# Fitting a nanobody to a DUF433 domain-containing protein

How does a binder grip a surface where charged side chains lie among aromatic rings and loop backbone? Covering the rings sheds water favorably, but burying a polar group costs energy unless it finds a partner. This is the problem posed by a site on a DUF433 domain-containing protein from the Bacteroidota/Chlorobiota group. All structures and binding outcomes here are computed, not measured.

The target sequence: MPNVNFTGFNRIVADPEYCDGQPRIEGTRITVGAILSYLAGGMNVEQIVQAYPKLSSGDVYEAIAFAAAHFRDRYLPLKLTPAAA

The starting nanobody: EVQLVESGGRLVRTGGSLRLSCAASGDISSILFMGWFRQAPGKEREVVAEIDSRIGETNHADFVKGRFTISRDNAKNTVYLQMNSLKPEDTAVYYCAADLRGGEPDDYDHWGQGTQVTVSS

Here is the predicted structure of the unmutated complex.
């Protein structure tokens, strides 16, 4: 299935037919959400890459950056207000 | 290495329920993900459900949401697939799989022998 890329996030792809199109690290089934859950559970970046050999530290930081960008768009309804105001 | 043994597949009637089990043995500390796949006659194998062994997070295919639930018992190193509201379309060989690498969605390292589930109308 063709993956969909996200502008500014080269390592993050989605496949509409996998995990409801949730974003994941290219080459893995590990979603951005899963990476956030590893961190929230108390793992640091080094522990994550040790446990998940397909991930690099850059992947973890990119997942965090991706979540931050898309959380702002989803959680803050004022984002839908025209910036001209 | 890792060995997977499925059990629980049998004939059930439409609307019935069934629980599949998959016992893992061997180098189980290396398992990152486990999942259930199925293959119906003349069709490609497809993912049914997956579970992240470390955090317990699950993913279910759209065609089984609300009906099937993957779960695991870490003390027994066993994953289950609870199958409710079964339909004839669910007839397939169900495979347990384990992945030690976290690779692509369809790239699991180890597979069980499969267990036949047949749903009669």
């Amino acid at each position: 299935m063709p993956n969909v890329n996200f502008t500014g996030f080269n390592r993050i792809v989605a496949d509409p037919e996998y995990c409801d199109g949730q974003p994941r690290i290219e080459g893995t089934r590990i979603t951005v959400g899963a990476i956030l859950s590893y961190l929230a559970g108390g793992m640091n970046v080094e522990q994550i890459v040790q446990a998940y050999p397909k991930l690099s530290s850059g992947d973890v930081y990119e997942a965090i950056a991706f979540a931050a960008a898309h959380f702002r768009d989803r959680y803050l309804p004022l984002k839908l207000t025209p910036a001209a105001a | 290495e890792v060995q997977l043994v499925e059990s629980g597949g049998r004939l059930v009637r439409t609307g019935g329920s069934l629980r599949l089990s998959c016992a893992a043995s061997g180098d189980i500390s290396s398992i990152l993900f486990m999942g259930w796949f199925r293959q119906a006659p003349g069709k490609e194998r497809e993912v049914v459900a997956e579970i992240d062994s470390r955090i317990g997070e699950t993913n279910h295919a759209d065609f089984v949401k609300g009906r099937f639930t993957i779960s695991r018992d870490n003390a027994k190193n066993t994953v289950y697939l609870q199958m409710n509201s079964l339909k004839p379309e669910d007839t397939a060989v169900y495979y347990c799989a384990a992945d030690l690498r976290g690779g692509e969605p369809d790239d699991y390292d180890h597979w069980g022998q499969g267990t036949q589930v047949t749903v009669s109308s």

Numbering runs sequentially along each chain, without an antibody scheme, and CDR1 to CDR3 are the nanobody's binding loops. Each mutant is built on the running best, initially the starting design, and replaces it only if predicted to bind better.

## 1. Arginine 54 to glutamate

Is it true that this charge reversal leaves binding unaffected? Yes, predicted binding is essentially unchanged. In CDR2, Arg54 rests against target Tyr52, whereas Glu54 touches target Met43. The binder's Phe33 also loses contact with that tyrosine. Charge here seems to matter little in the starting design.

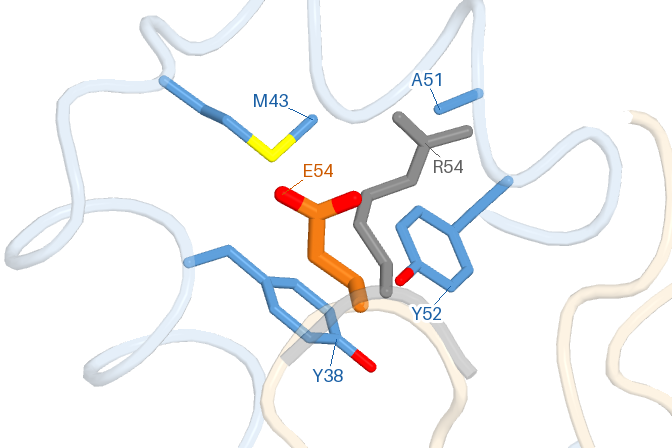
Arginine 54 to glutamate, with the old side chain gray, the new one orange, and target Tyr38, Met43 and Tyr52 blue. Throughout, dashed lines are the polar contacts of just the one model drawn; some don't hold up in repeat predictions, and the text doesn't count them.

## 2. Glutamate 50 to leucine, glycine 102 to histidine

What is the likely effect of these swaps? A large predicted loss of binding. Glu50 in CDR2 hydrogen-bonds to target Tyr18 and forms a salt bridge with target Arg29, neither of which leucine's side chain can do. Gly102 in CDR3 grazes the target, where histidine might be crowded. The mutant cannot be placed reliably, and either swap could be responsible.

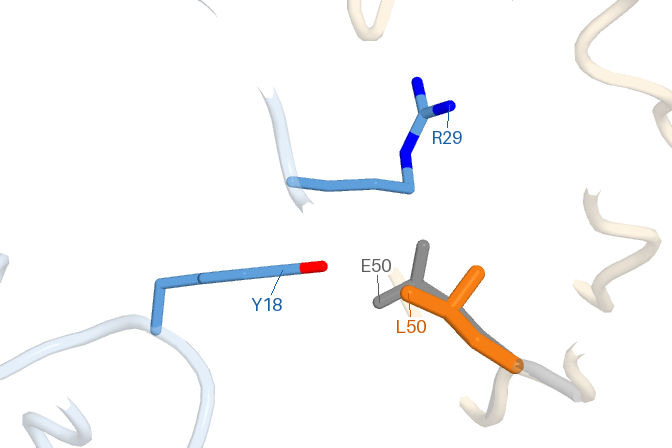
Glutamate 50 to leucine, overlaid on the earlier pose beside target Tyr18 and Arg29.

## 3. Arginine 54 to methionine, arginine 101 to asparagine

Does this pair weaken binding? No, modelled binding looks unaffected. Met54 keeps the contact with target Tyr52 and adds target Met43, though binder Phe33 leaves the tyrosine. In CDR3, Asn101 touches target Lys54 without arginine's like charge. Small gains and losses may cancel.

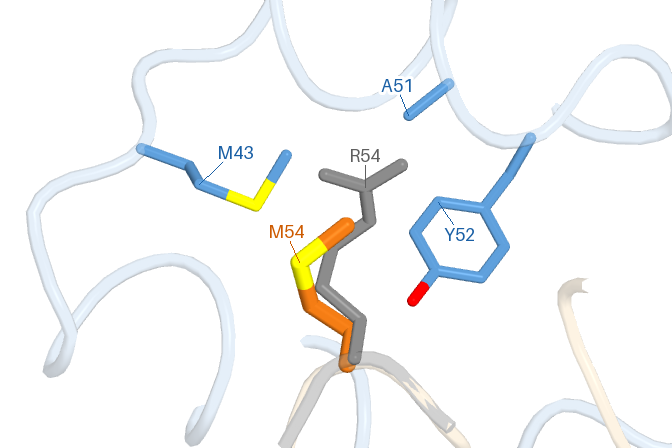
Arginine 54 to methionine, near target Met43, Ala51 and Tyr52.

## 4. Aspartate 99 to tyrosine

Does this mutant lose affinity? Yes, predicted affinity falls sharply. Asp99 in CDR3 forms a salt bridge with target Arg29. Tyrosine removes the charge and adds bulk, either of which might explain why no dependable binding geometry emerges.

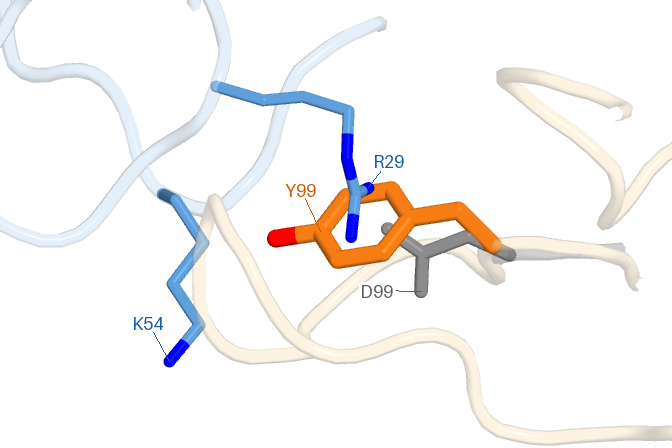
Aspartate 99 to tyrosine, overlaid on the earlier pose beside target Arg29 and Lys54.

## 5. Aspartate 52 to glutamate, isoleucine 55 to leucine

How should this mutant rank against the running best? Above it in predicted binding, so both CDR2 swaps carry forward. Glu52 retains aspartate's hydrogen bonds to target Tyr38 and Tyr52 and also leans on Tyr38. Where Ile55 meets only target Tyr38, Leu55 reaches helical Ala34 and Ser37 too.

Binder Arg54 now lies against target Tyr38 and hydrogen-bonds to Tyr52, although it and binder Phe33 stop packing against Tyr52. Binder Arg101 gains contact with target Lys54. A closer fit to the helix is plausible, but neither swap can be credited alone.

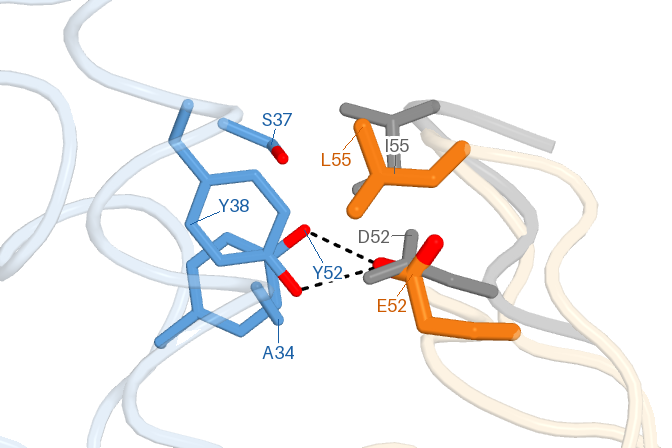
Aspartate 52 to glutamate and isoleucine 55 to leucine, with target Ala34, Ser37, Tyr38 and Tyr52.

## 6. Aspartate 99 to alanine

Is it true that alanine here leaves binding unaffected? No, computed binding drops steeply. Alanine cannot keep the salt bridge to target Arg29, and the complex becomes uncertain. Since small and large replacements both fare badly, lost charge is a likelier explanation than crowding alone.

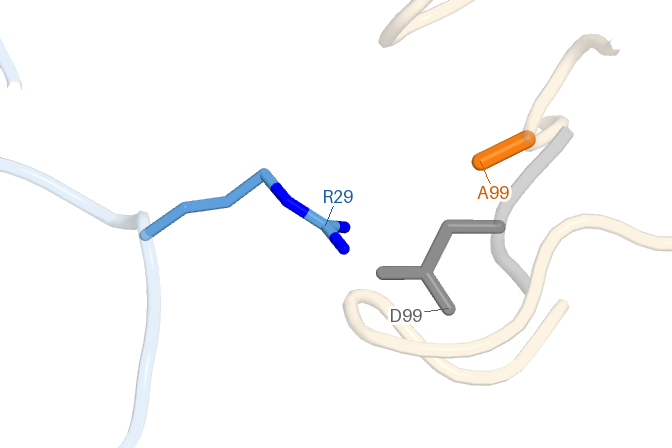
Aspartate 99 to alanine, beside target Arg29.

## 7. Proline 105 to tyrosine

What is the likely effect of this CDR3 swap? A predicted gain in binding, and Tyr105 joins the running best. Proline touches target Tyr18, while tyrosine meets both Tyr18 and Arg29. Its broad ring probably suits these flat aromatic and guanidinium groups.

Binder Asp107 also trades a backbone hydrogen bond with target Arg29 for a salt bridge with target Lys54, and binder Glu50 loses its packing against target Tyr18.

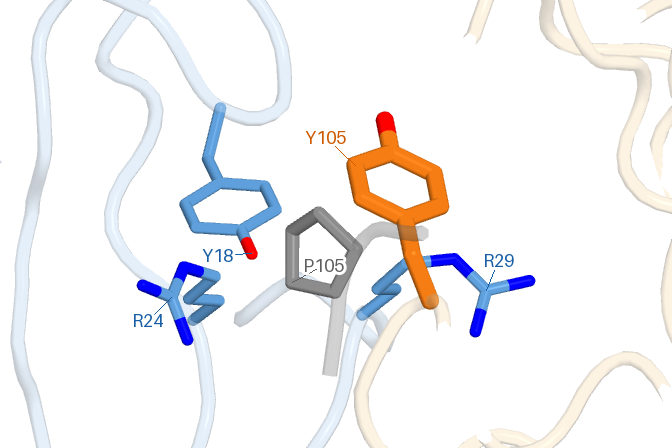
Proline 105 to tyrosine, with target Tyr18, Arg24 and Arg29.

## 8. Arginine 101 to asparagine

Does this swap alone weaken binding? Yes, it is predicted to. Both side chains touch target Lys54, and binder Glu104 even gains contact with target Tyr18, so the contacts do not explain the loss. The same swap is tolerated in mutant 3, but alongside Met54 and in an earlier design.

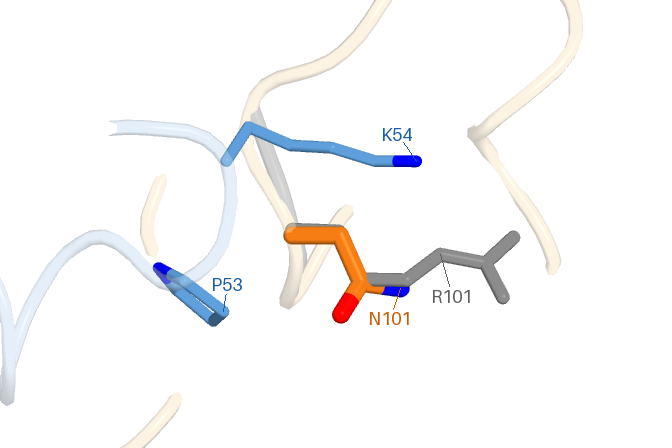
Arginine 101 to asparagine, near target Pro53 and Lys54.

## 9. Glycine 102 to threonine, glutamate 104 to alanine

Does this CDR3 mutant lose affinity? Yes, the expected loss is large. In the running best, Gly102 and Glu104 make backbone hydrogen bonds with target Arg29. Glu104 also touches target Gly27 and pairs with target Arg24. Threonine may distort the loop and alanine cannot form the salt bridge, but their effects are not separated, and the mutant's placement is unreliable.

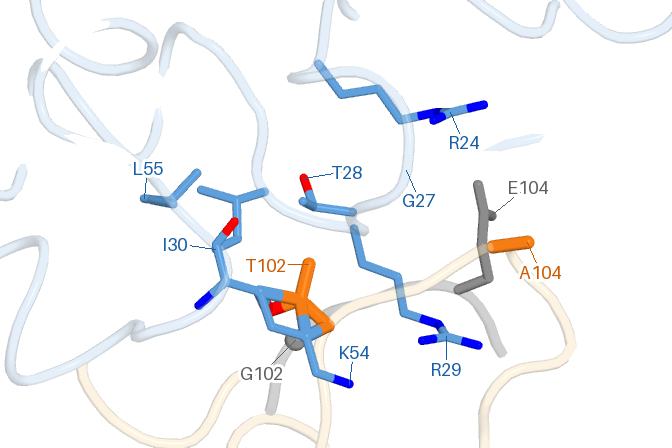
Glycine 102 to threonine and glutamate 104 to alanine, with target Arg24, Gly27, Arg29 and Lys54.

## 10. Leucine 32 to valine, glutamate 57 to aspartate

Where should this mutant rank against the running best? Level in predicted binding, so neither swap is kept. In CDR1, valine preserves leucine's contact with target Tyr52. In CDR2, Glu57 only brushes target Thr31 and Ala34, and Asp57 has no steady partner. Binder Phe33 loses contact with target Ile30 at little apparent cost.

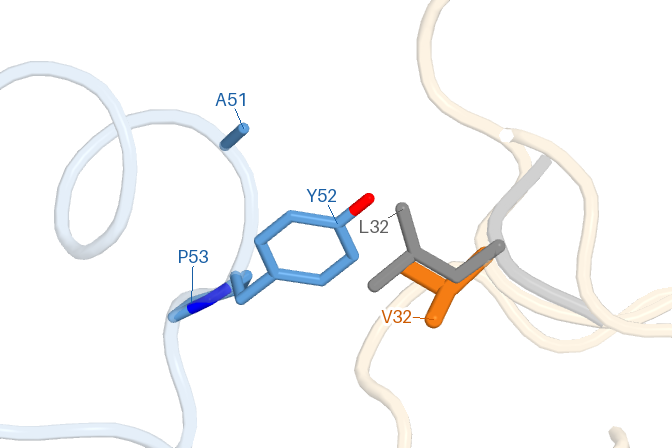
Leucine 32 to valine, near target Ala51, Tyr52 and Pro53.

## 11. Arginine 54 to phenylalanine

Is it true that this swap leaves binding unaffected? No, predicted binding is far weaker. Phenylalanine keeps arginine's contacts with target Tyr38 and Met43 but cannot hydrogen-bond to Tyr52. Binder Phe33 and Tyr108 also lose packing against target Ile30 and Arg29, respectively.

Glutamate and methionine are tolerated in the starting design, which lacks that hydrogen bond. The bond may now matter, or the rigid ring may fit poorly.

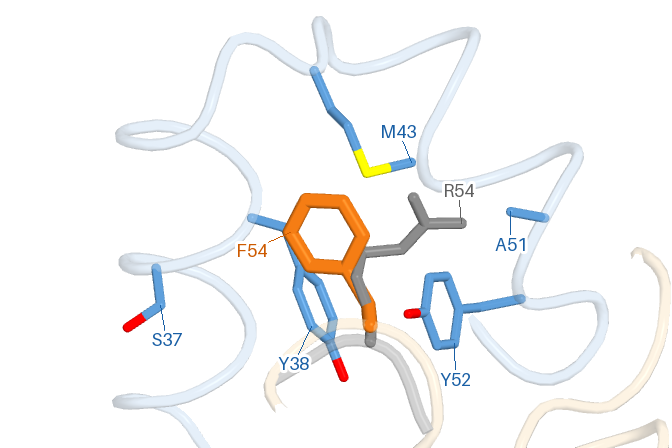
Arginine 54 to phenylalanine, with target Tyr38, Met43 and Tyr52.

## 12. Glutamate 104 to leucine

What is the likely effect of leucine here? A gain in modelled binding, and Leu104 carries forward. It gives up the salt bridge to target Arg24, keeps the Gly27 contact and the backbone hydrogen bond to Arg29, and adds target Tyr18 and Thr28. Binder Phe33 slips off target Ile30. The wider packing probably outweighs an ion pair that must compete with water.

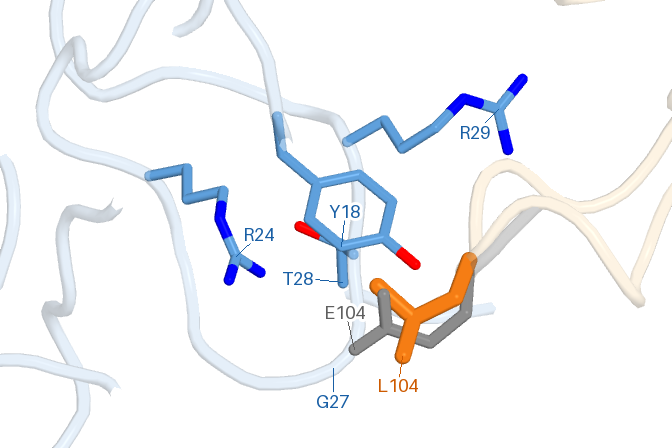
Glutamate 104 to leucine, with target Tyr18, Arg24, Gly27, Thr28 and Arg29.

## 13. Glycine 103 to tryptophan, leucine 104 to isoleucine

Do these swaps weaken binding? Yes, severely, according to the prediction. Binder Gly103 hydrogen-bonds backbone to backbone with target Arg29, a close approach that tryptophan may obstruct. Isoleucine branches nearer the backbone than leucine and could disturb the fit against target Tyr18, Gly27 and Thr28. No convincing complex emerges, and neither swap can be singled out.

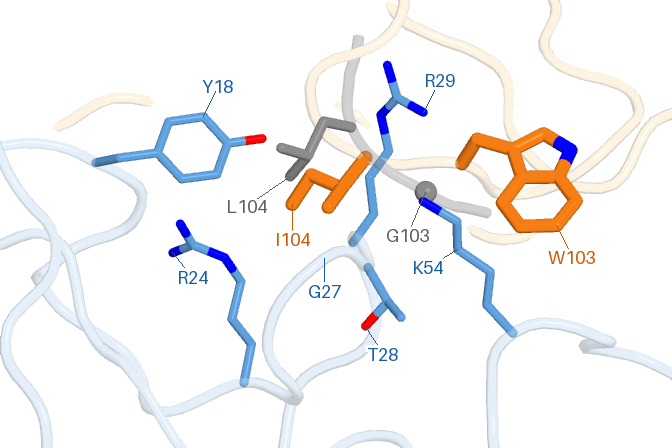
Glycine 103 to tryptophan and leucine 104 to isoleucine, with target Tyr18, Gly27, Thr28 and Arg29.

## 14. Arginine 101 to lysine

Does this mutant lose affinity? No, predicted affinity is preserved, and the running best stands. Lysine still touches target Lys54, without arginine's close approach of like charges. Given asparagine's result in mutant 8, length or positive charge may help here.

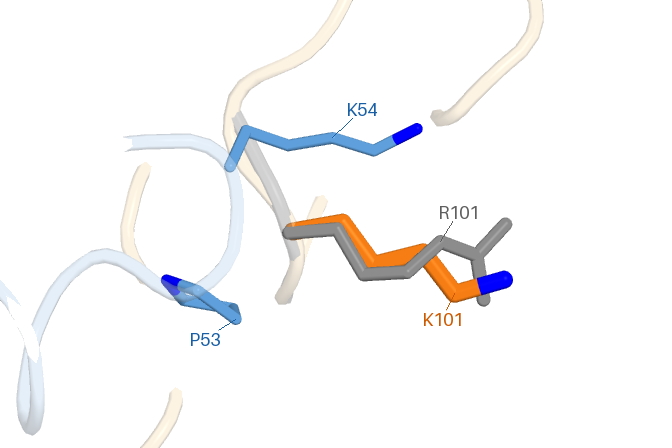
Arginine 101 to lysine, near target Pro53 and Lys54.

## 15. Leucine 104 to glutamine

How should this mutant rank against the running best? Below it in computed binding. Glutamine retains the contact with target Gly27 and the backbone bond to Arg29 but loses Tyr18 and Thr28. Binder Glu50 also stops packing against target Arg29. With glutamate and glutamine both trailing leucine, this patch appears to prefer a nonpolar partner.

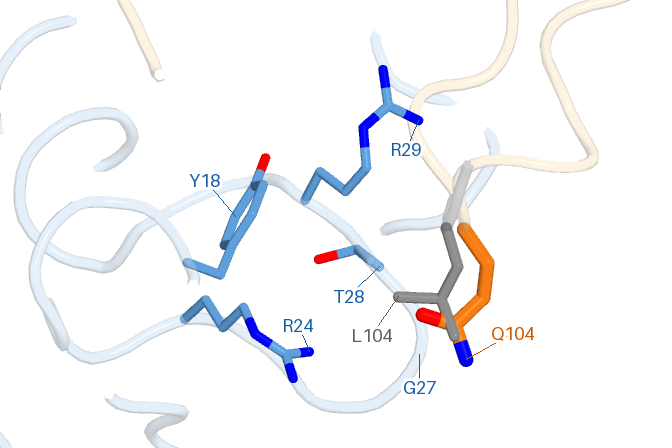
Leucine 104 to glutamine, with target Tyr18, Gly27, Thr28 and Arg29.

## 16. Phenylalanine 33 to glutamine, tyrosine 105 to phenylalanine

Is it true that this pair leaves binding unaffected? No, predicted binding drops greatly. Phe33 in CDR1 and Tyr105 in CDR3 both lie against target Arg29. One swap removes a ring and the other a hydroxyl. Losing the ring seems more disruptive, but neither is tested alone, and the mutant's docking is uncertain.

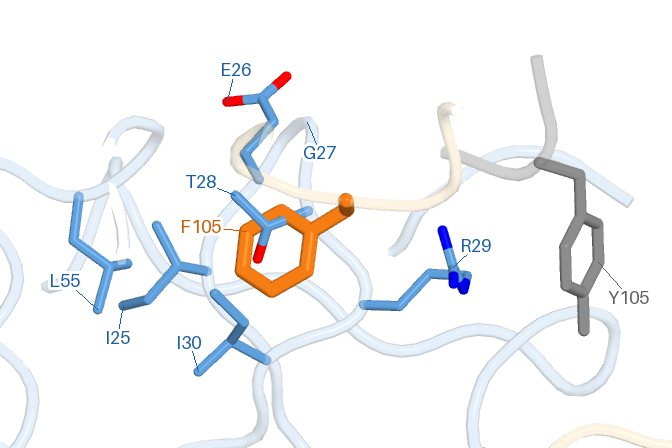
Tyrosine 105 to phenylalanine, overlaid on the earlier pose near target Gly27, Thr28, Arg29 and Ile30.

## What this target wants

The best design overall is mutant 12, which carries Glu52, Leu55, Leu104 and Tyr105. It is predicted to bind far better than the start, with a confidently modelled interface.

Its sequence: EVQLVESGGRLVRTGGSLRLSCAASGDISSILFMGWFRQAPGKEREVVAEIESRLGETNHADFVKGRFTISRDNAKNTVYLQMNSLKPEDTAVYYCAADLRGGLYDDYDHWGQGTQVTVSS

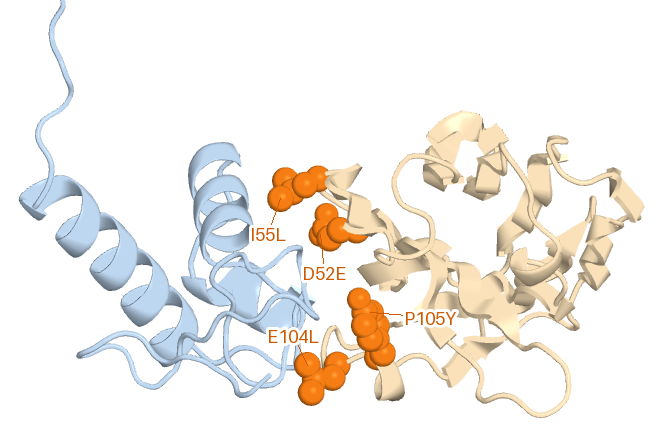
The final complex, with the target pale blue, the binder pale orange and side chains that differ from the start as orange spheres.

The predictions favor a binder that surrounds target Arg29: acids at 50 and 99, aromatic rings at 33, 105 and 108, and backbone hydrogen bonds from Gly102, Gly103 and Leu104. They favor nonpolar leucine at 104 and tyrosine at 105 against target Tyr18. Around target Tyr38 and Tyr52, they prefer Glu52 and Leu55 together, with Arg54 adding a hydrogen bond. Binder positions 32, 57 and 101 accept conservative swaps.

The same predictions argue against removing the acid at 99, or putting phenylalanine at 54, asparagine at 101 or a polar side chain at 104 in the improved design. Replacing binder Phe33, Glu50, Gly102 or Gly103 also looks risky, although that evidence comes only from paired swaps.